# Designing a minibinder for a mycobacterial alpha/beta hydrolase

The target was an alpha/beta hydrolase fold family protein from Mycobacteriaceae.

Target sequence: MREHASTDRPPAVVGASLGGMTVLGTHLLAPADLWGAVVLVDITPRMEFHGARRVVSFMAAHPDGFSTLDDAADVIAEYNRHRTRPKNPDGLRKVLRQRDDGRWIWRWDPAFITSNFQFLQGDPATGAEKFDAISELLVEGARRVQAPTLLVRGVLSDVTSQQSVDEFLKVVPHAQAVDVSGTGHMVAGDDNDAFTAAVAGFLDRTISTSA

Starting binder sequence: DEDLALFERAGLFEPFFGPNDFVLAPPADVESEEVIVRAPDGRPVRRIRWDAYGYRFTTYIVEVDGLITSVTVVRRR

The two are predicted to dock like this:
Amino acid sequence: MREHASTDRPPAVVGASLGGMTVLGTHLLAPADLWGAVVLVDITPRMEFHGARRVVSFMAAHPDGFSTLDDAADVIAEYNRHRTRPKNPDGLRKVLRQRDDGRWIWRWDPAFITSNFQFLQGDPATGAEKFDAISELLVEGARRVQAPTLLVRGVLSDVTSQQSVDEFLKVVPHAQAVDVSGTGHMVAGDDNDAFTAAVAGFLDRTISTSA
Amino acid sequence: DEDLALFERAGLFEPFFGPNDFVLAPPADVESEEVIVRAPDGRPVRRIRWDAYGYRFTTYIVEVDGLITSVTVVRRR
């Protein structure tokens, strides 16, 4: 039954952090009308260089994981200095999973981060040049976006800034941008539901009204 | 799976950055469906699907050229 709506309308696509780079990149390869809406979560085509270095270092660290969730919580708290360390570690399951041997490992692959983003961890001048080249590709991808577009930013993020959002809105003038207060960049166990609610609210305003 | 046909047309299965999408996994207290589906070229794709706010969220996790890529699509229920 719900399939009738699915077959008649292209879906919204959502990319968060590195997934947002993928979503922008698909616009370099494909017709502009494949998506019914585009949502970017805490990423802009041109990100803040030092914030990108910091998140990559965080994601690449501890490739063998942790003995306990408390050990992981300490590492996350150091990365997210703007937030109070959670008393309940259940939120950490958004970014960690338990391996069969009992260790807690990241849900992303630190080896992938190291092998693909090591240019951010080396000499800053060299890293900035490659970062800028990648940014130019993402800006071109963004320029091709025709679908209704939402950018959702964590107010405390250092990967995005008001400036990087303003630059994005110049490239994609039909886009909307919203801030989620009390949260930084998505990879560190921030409130998943606040971003999901923002996506749904945008679609209600955009797809339901236009249908 | 019509989402996977869209991904093929969009070039998602071509090597590009290889990102991992962390924001759109189902919360632990929300029922979700996880299955393996096949892309048009036969490669396995992990599909995680849940409902929230009147929408169906579907996260696809696939290996592209040795790297993990994930993207979420959202359709009205």

All structures and outcomes here are computational predictions, untested by experiment.

## The central loop and its surroundings

The first variant combined p.Phe17Tyr, p.Ala25Leu and p.Tyr53Asn, all in binder loops. Phe17 had touched target Met21 and Ile134, Ala25 had hydrogen-bonded through its backbone to target Asn192, and Tyr53 had bonded to target Asp193 while covering Thr196, Ala197 and Ala200. Modelling suggested unchanged binding, so the starting design remained the running best. Tyr17 met target Thr22, Leu25 added target Lys94, and Asn53 kept only target Ala200. Gains may have offset losses.

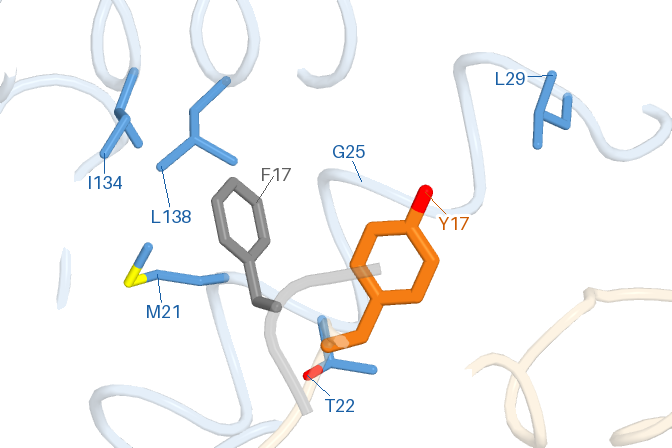
The p.Phe17Tyr site near target Met21, Thr22 and Ile134, with the old side chain gray, the new one orange and target residues blue. Dashes in these pictures mark polar contacts in a single prediction; some don't hold up in repeat predictions, and the text doesn't count them.

Next, p.Arg9Glu altered a helix residue resting on target Leu34, and p.Ala25Phe revisited the bond to target Asn192. Predicted engagement persisted essentially unchanged, and neither was retained. Both contacts survived, as might be expected for a backbone bond and for nonpolar packing that either charged side chain could supply through its stem.

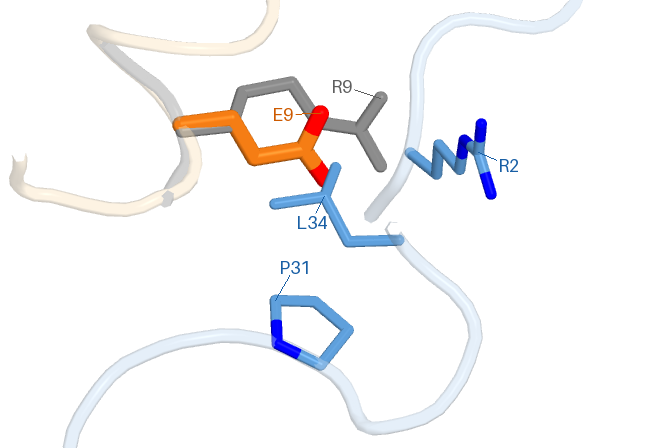
The p.Arg9Glu site near target Pro31 and Leu34.

The replacements p.Gly18Leu, p.Ala25Lys and p.Val74Tyr came together. Gly18 had grazed target Phe112, Ala25 had bonded to target Asn192, and Val74, in the fourth strand, had paired with the backbone of target Ala12 and touched Leu203. The predicted grip was far looser, and the variant was discarded. No reliable binding arrangement emerged. Tyrosine may have crowded the strand pairing, or leucine restricted a loop that needed glycine's flexibility.

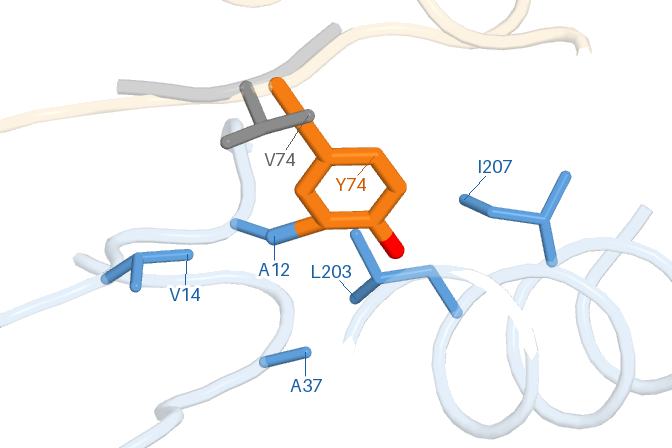
The p.Val74Tyr site near target Ala12, Val14 and Leu203.

## The strands and the binder helix

In the third strand, p.Tyr55Arg replaced a ring that touched target Ala200, Leu203 and Asp204 and hydrogen-bonded to the last. It came with p.Arg77Gln, at a terminus without steady contact. Computed affinity was maintained, leaving the running best in place. Arg55 kept target Leu203 and formed a salt bridge with Asp204, plausibly compensating for the ring, while binder Arg76 approached the like-charged target Arg9.

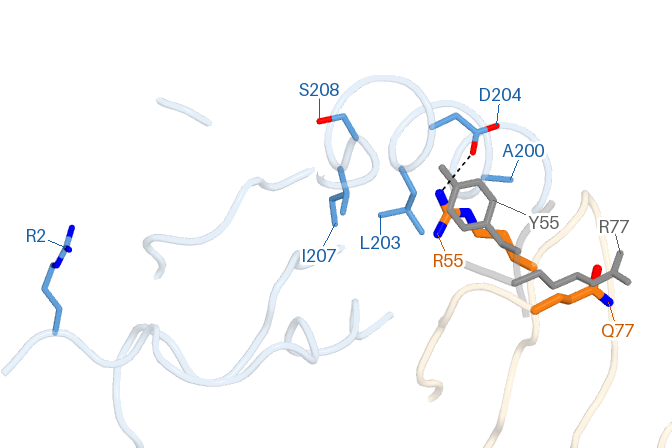
The p.Tyr55Arg and p.Arg77Gln sites, with target Leu203, Asp204 and Ile207.

Another variant carried p.Ala10Glu, p.Gly11Ile and p.Asp21Thr. Helical Ala10 had rested on target Thr26, while the two loop residues had no steady partners. Modelling suggested much poorer binding, and all were dropped. The binder could not be placed confidently. Glutamate may have fitted badly into alanine's space, or the loss of glycine may have strained the turn after the helix.

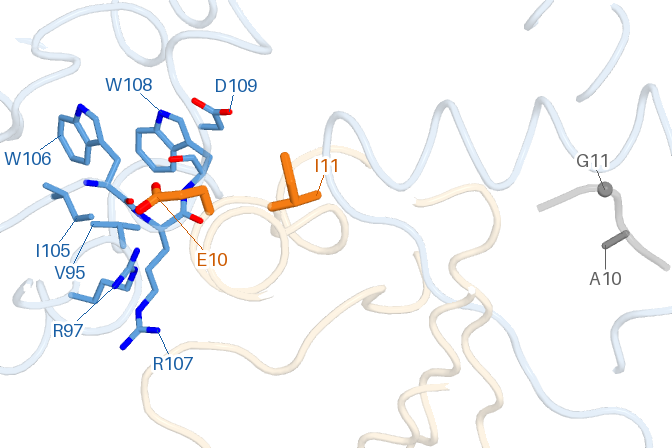
A superposition showing p.Ala10Glu and p.Gly11Ile, with target Arg107, Trp108 and Asp109.

The strand replacements p.Phe57Arg and p.Val73Met changed residues lying on target Thr196 and Pro11, respectively. Predicted engagement waned, and the pair was rejected. Arg57 found no steady partner, while Met73 additionally reached target Trp35, which binder Phe7 lost. Removing the ring and crowding that tryptophan were both plausible costs.

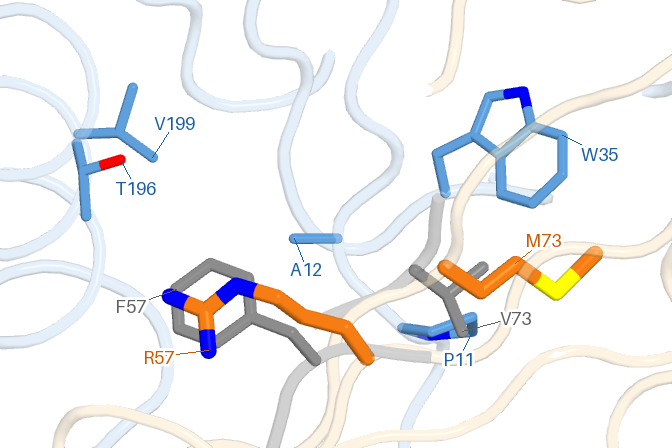
The p.Phe57Arg and p.Val73Met sites, with target Pro11, Trp35 and Thr196.

## The loop after the helix

With p.Phe17Leu and p.Asn20Pro, the binder gave up the ring on target Met21 and Ile134 and an asparagine that brushed target Ala16, Leu18, Gly19 and Trp108. The modelled grip was about as tight as before, so the running best stood. Leu17 kept target Met21, Pro20 had no steady contact, and binder Ala10 lost target Thr26. Neither original side chain appeared essential.

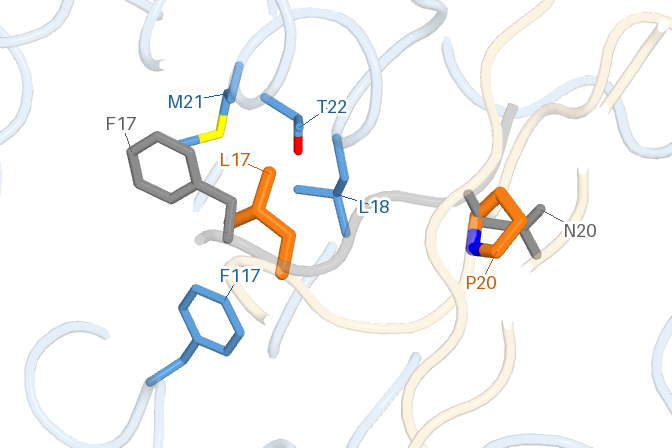
A superposition showing p.Phe17Leu and p.Asn20Pro near target Leu18, Met21 and Thr22.

The following variant joined p.Leu6Asn, p.Phe16Tyr and p.Pro19Asn. Leu6 had covered target Pro11 and Leu34, Phe16 had lain on target Gly25, and Pro19 had skimmed target Leu18 and Phe112. Computed affinity worsened, and none was kept. Asn6 retained only target Leu34, while Tyr16 and Asn19 merely grazed target Leu29 and Asp109. Added polarity probably suited these nonpolar surfaces poorly.

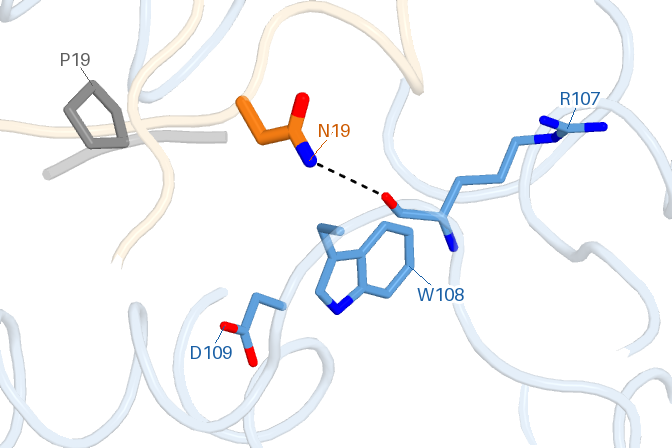
A superposition showing p.Pro19Asn near target Arg107, Trp108 and Asp109.

## Helix, loop and sheet contacts

The replacements p.Arg9Tyr, p.Val23Asn and p.Thr72Tyr affected, in order, the contact with target Leu34, a backbone bond to target Asn192 and the strand pairing with target Val14. Modelling suggested much poorer binding, and the set was discarded. Tyr9 touched more of the target and Tyr72 stayed paired, but Asn23 lost its bond. The binder shifted, losing contacts with target Thr196, Ala197 and Ala200, so the added bulk may have displaced it.

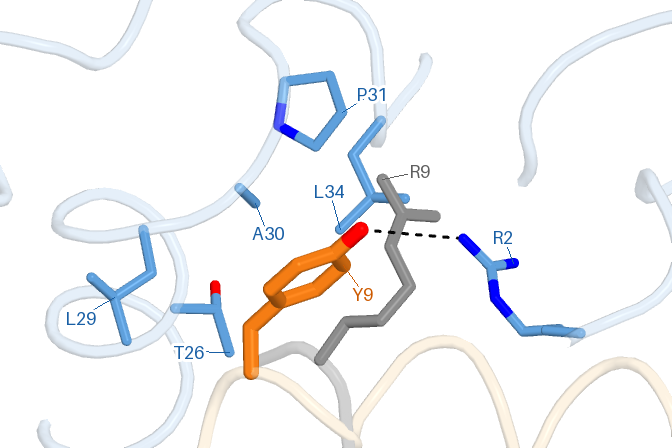
A superposition showing p.Arg9Tyr near target Thr26, Ala30, Pro31 and Leu34.

Then came p.Pro15Val, p.Asn20Ser and p.Phe57Trp. Pro15 had lacked steady contact, Asn20 had only brushed the target, and Phe57 had rested on target Thr196. Predicted engagement intensified, and this variant became the running best. The binder shifted, and Trp57 spanned target Thr196 and Val199, while Val15 and Ser20 had no steady partners. The broader ring plausibly covered the target helix better, although the loop changes could also have contributed.

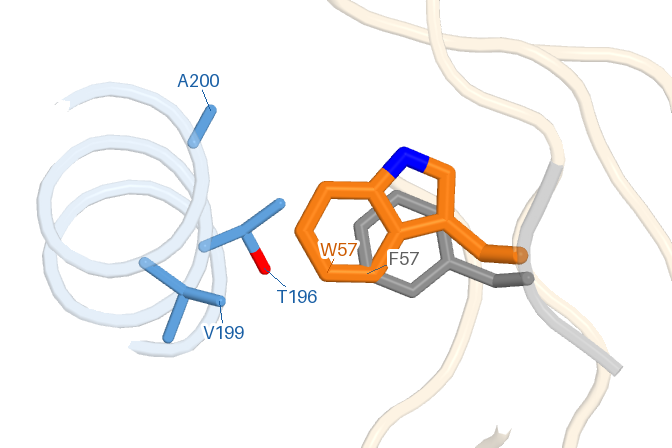
The p.Phe57Trp site near target Thr196, Val199 and Ala200.

On this background, p.Ala10Val and p.Pro19Ile changed the alanine on target Thr26 and a proline now grazing target Asp109. The modelled grip was far looser, and both were dropped. No dependable complex was obtained. As in earlier variants, enlarging Ala10 or removing the rigid Pro19 may have been responsible.

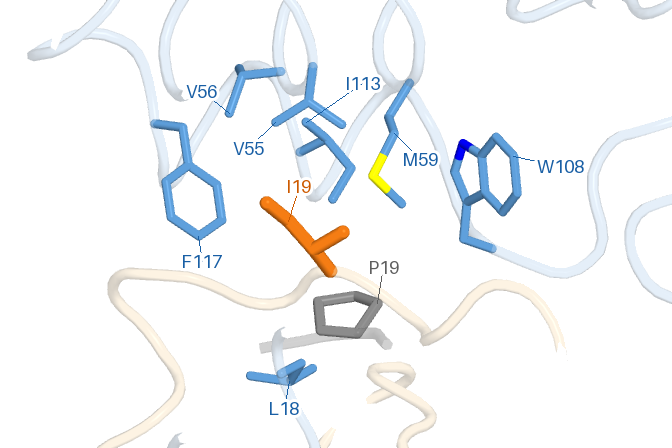
The p.Pro19Ile site near target Leu18, Met59, Ile113 and Phe117.

Next, p.Tyr55His accompanied p.Gly66Glu. Tyr55 had covered target Ala200, Leu203 and Asp204 and bonded to Asp204 and Ser208, whereas loop residue Gly66 had no steady contact. Computed affinity worsened sharply, and the running best stood. The binder's placement became uncertain. Histidine may have lacked the reach of tyrosine or arginine, or glutamate may have disturbed the turn before the fourth strand.

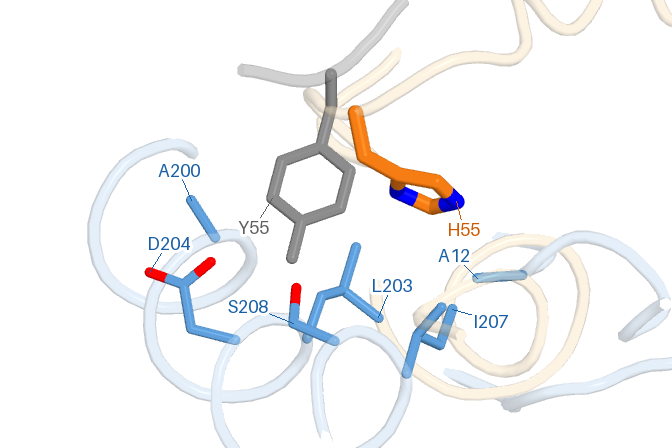
A superposition showing p.Tyr55His near target Ala200, Leu203 and Asp204.

The pair p.Leu6Met and p.Phe17Pro altered a leucine on target Pro11, Leu34 and Trp35 and a phenylalanine that no longer had steady contact. Modelling suggested better binding, making this the running best. Met6 kept all three partners, and Pro17 only brushed target Thr22, but binder Pro19 now settled against target Leu18, Met59 and Phe117. The new proline may have shaped the loop for that hydrophobic patch, though its effect was not separated from methionine's.

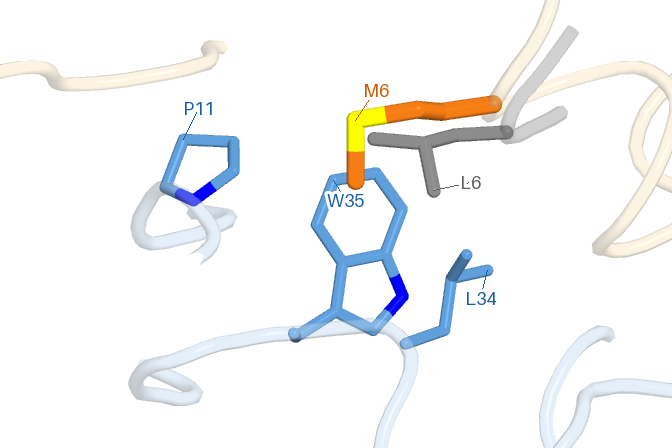
The p.Leu6Met site near target Pro11, Leu34 and Trp35.

## The second strand and neighboring sites

Three strand replacements followed: p.Arg46Ser, p.Val73Phe and p.Arg75Ile. Arg46 had bonded to the backbone of target Lys94 and lain against target Arg107 despite their like charges. Val73 and Arg75 had touched target Pro11. Predicted engagement waned, and the variant was rejected. Ser46 lost the bond, Ile75 kept its contact, and Phe73 added target Val13 and Trp35. The missing bond or crowding at position 73 may have outweighed the extra packing.

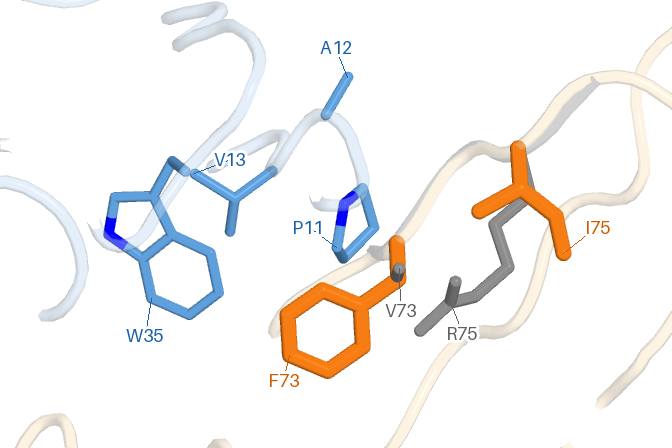
The p.Val73Phe and p.Arg75Ile sites near target Pro11, Val13 and Trp35.

In the variant with p.Arg9Met and p.Ile48Leu, the original arginine had skimmed target Ala30, Pro31 and Leu34, and the second-strand isoleucine had touched target Lys94. The modelled grip was looser, and neither was kept. Local contacts changed little and offered no clear explanation, although binder Glu63 lost a salt bridge to target Arg107.

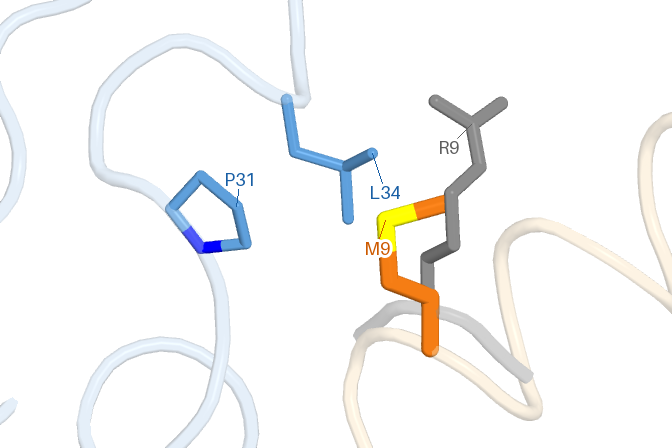
The p.Arg9Met site near target Pro31 and Leu34.

The replacements p.Phe7Glu and p.Arg46Ala removed a helix ring on target Trp35 and the arginine contacting target Lys94 and Arg107. Computed affinity worsened greatly, and both were discarded. Neither new residue made steady contact, and the binder sat differently, suggesting that one or both original side chains had helped orient it.

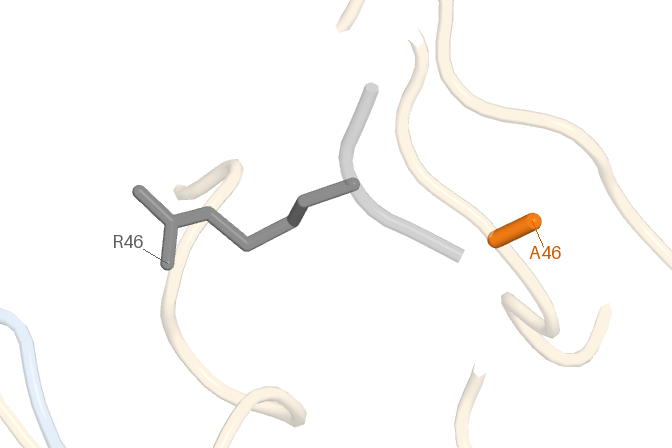
A superposition showing p.Arg46Ala, with no target residue near enough to be drawn.

## The central loop's aromatic site

The replacement p.Phe22Tyr added a hydroxyl to a ring lying among target Ala16, Met186, Val187 and Asn192. Its companion, p.Val64Ile, changed a third-strand residue without steady contact. Modelling suggested better binding, and this became the running best. Tyr22 kept those partners and added target Ser17, while Ile64 made no steady contact. Binder Asp21 gained target Leu18, and Ala25 regained its bond to target Asn192, though binder Glu63 and Arg76 each lost a polar contact. Tyrosine may have filled this partly polar site better, but a contribution from Ile64 could not be excluded.

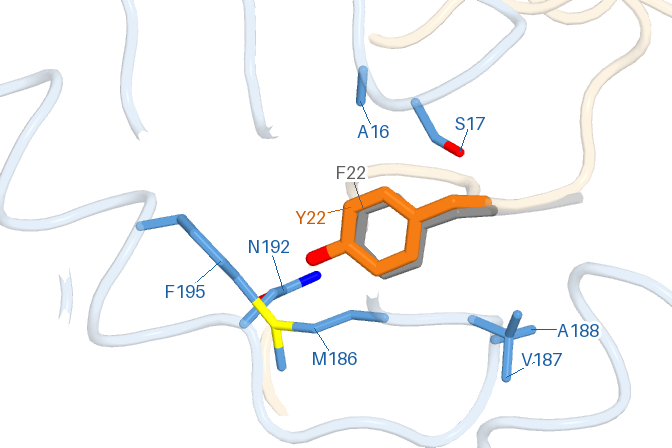
The p.Phe22Tyr site near target Ala16, Ser17, Met186, Val187 and Asn192.

## What the predictions favored

That last variant was the best overall, with a confidently modelled interface and far better predicted binding than the start. It carried p.Leu6Met, p.Pro15Val, p.Phe17Pro, p.Asn20Ser, p.Phe22Tyr, p.Phe57Trp and p.Val64Ile.

Final binder sequence: DEDLAMFERAGLFEVFPGPSDYVLAPPADVESEEVIVRAPDGRPVRRIRWDAYGYRWTTYIVEIDGLITSVTVVRRR

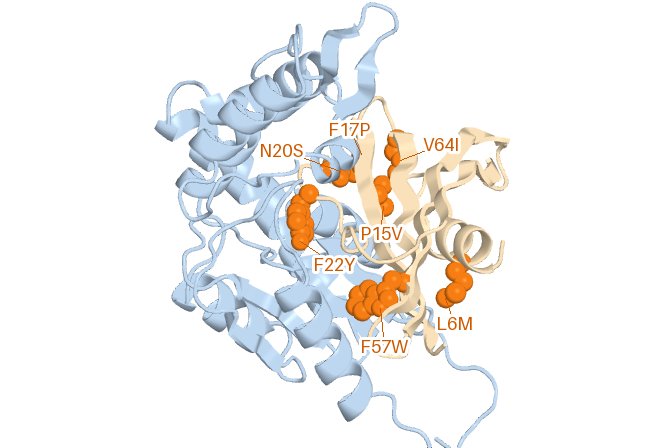
The final complex, with the target pale blue, the binder pale orange and side chains differing from the start as orange spheres.

Because replacements were always grouped, individual preferences remained inferences. The predictions favored backbone pairing of binder Thr72 and Val74 with target Val14 and Ala12, with compact side chains along that strand. Beside it, the aromatic binder residues Tyr53, Tyr55 and Trp57 covered the target helix from Asp193 to Asp204, the tyrosines bonding to its two aspartates. Arginine was a tolerable substitute at position 55.

On the binder helix, the predictions favored hydrophobic Met6 and Phe7 against target Trp35 and its surroundings, and small Ala10 against target Thr26. In the loop, they favored prolines at 17 and 19, the latter against target Leu18, Met59, Ile113 and Phe117, and Tyr22 beside target Ser17 and Val187. Binder position 25, which bonded through its backbone, accepted leucine or phenylalanine.

Changes to avoid, judging by the variants predicted to bind worse, included polar residues at binder positions 6, 7 or 57, extra bulk at 10 or 72 to 74, shortening Arg46, and replacing Pro19 or the glycines at 11, 18 and 66.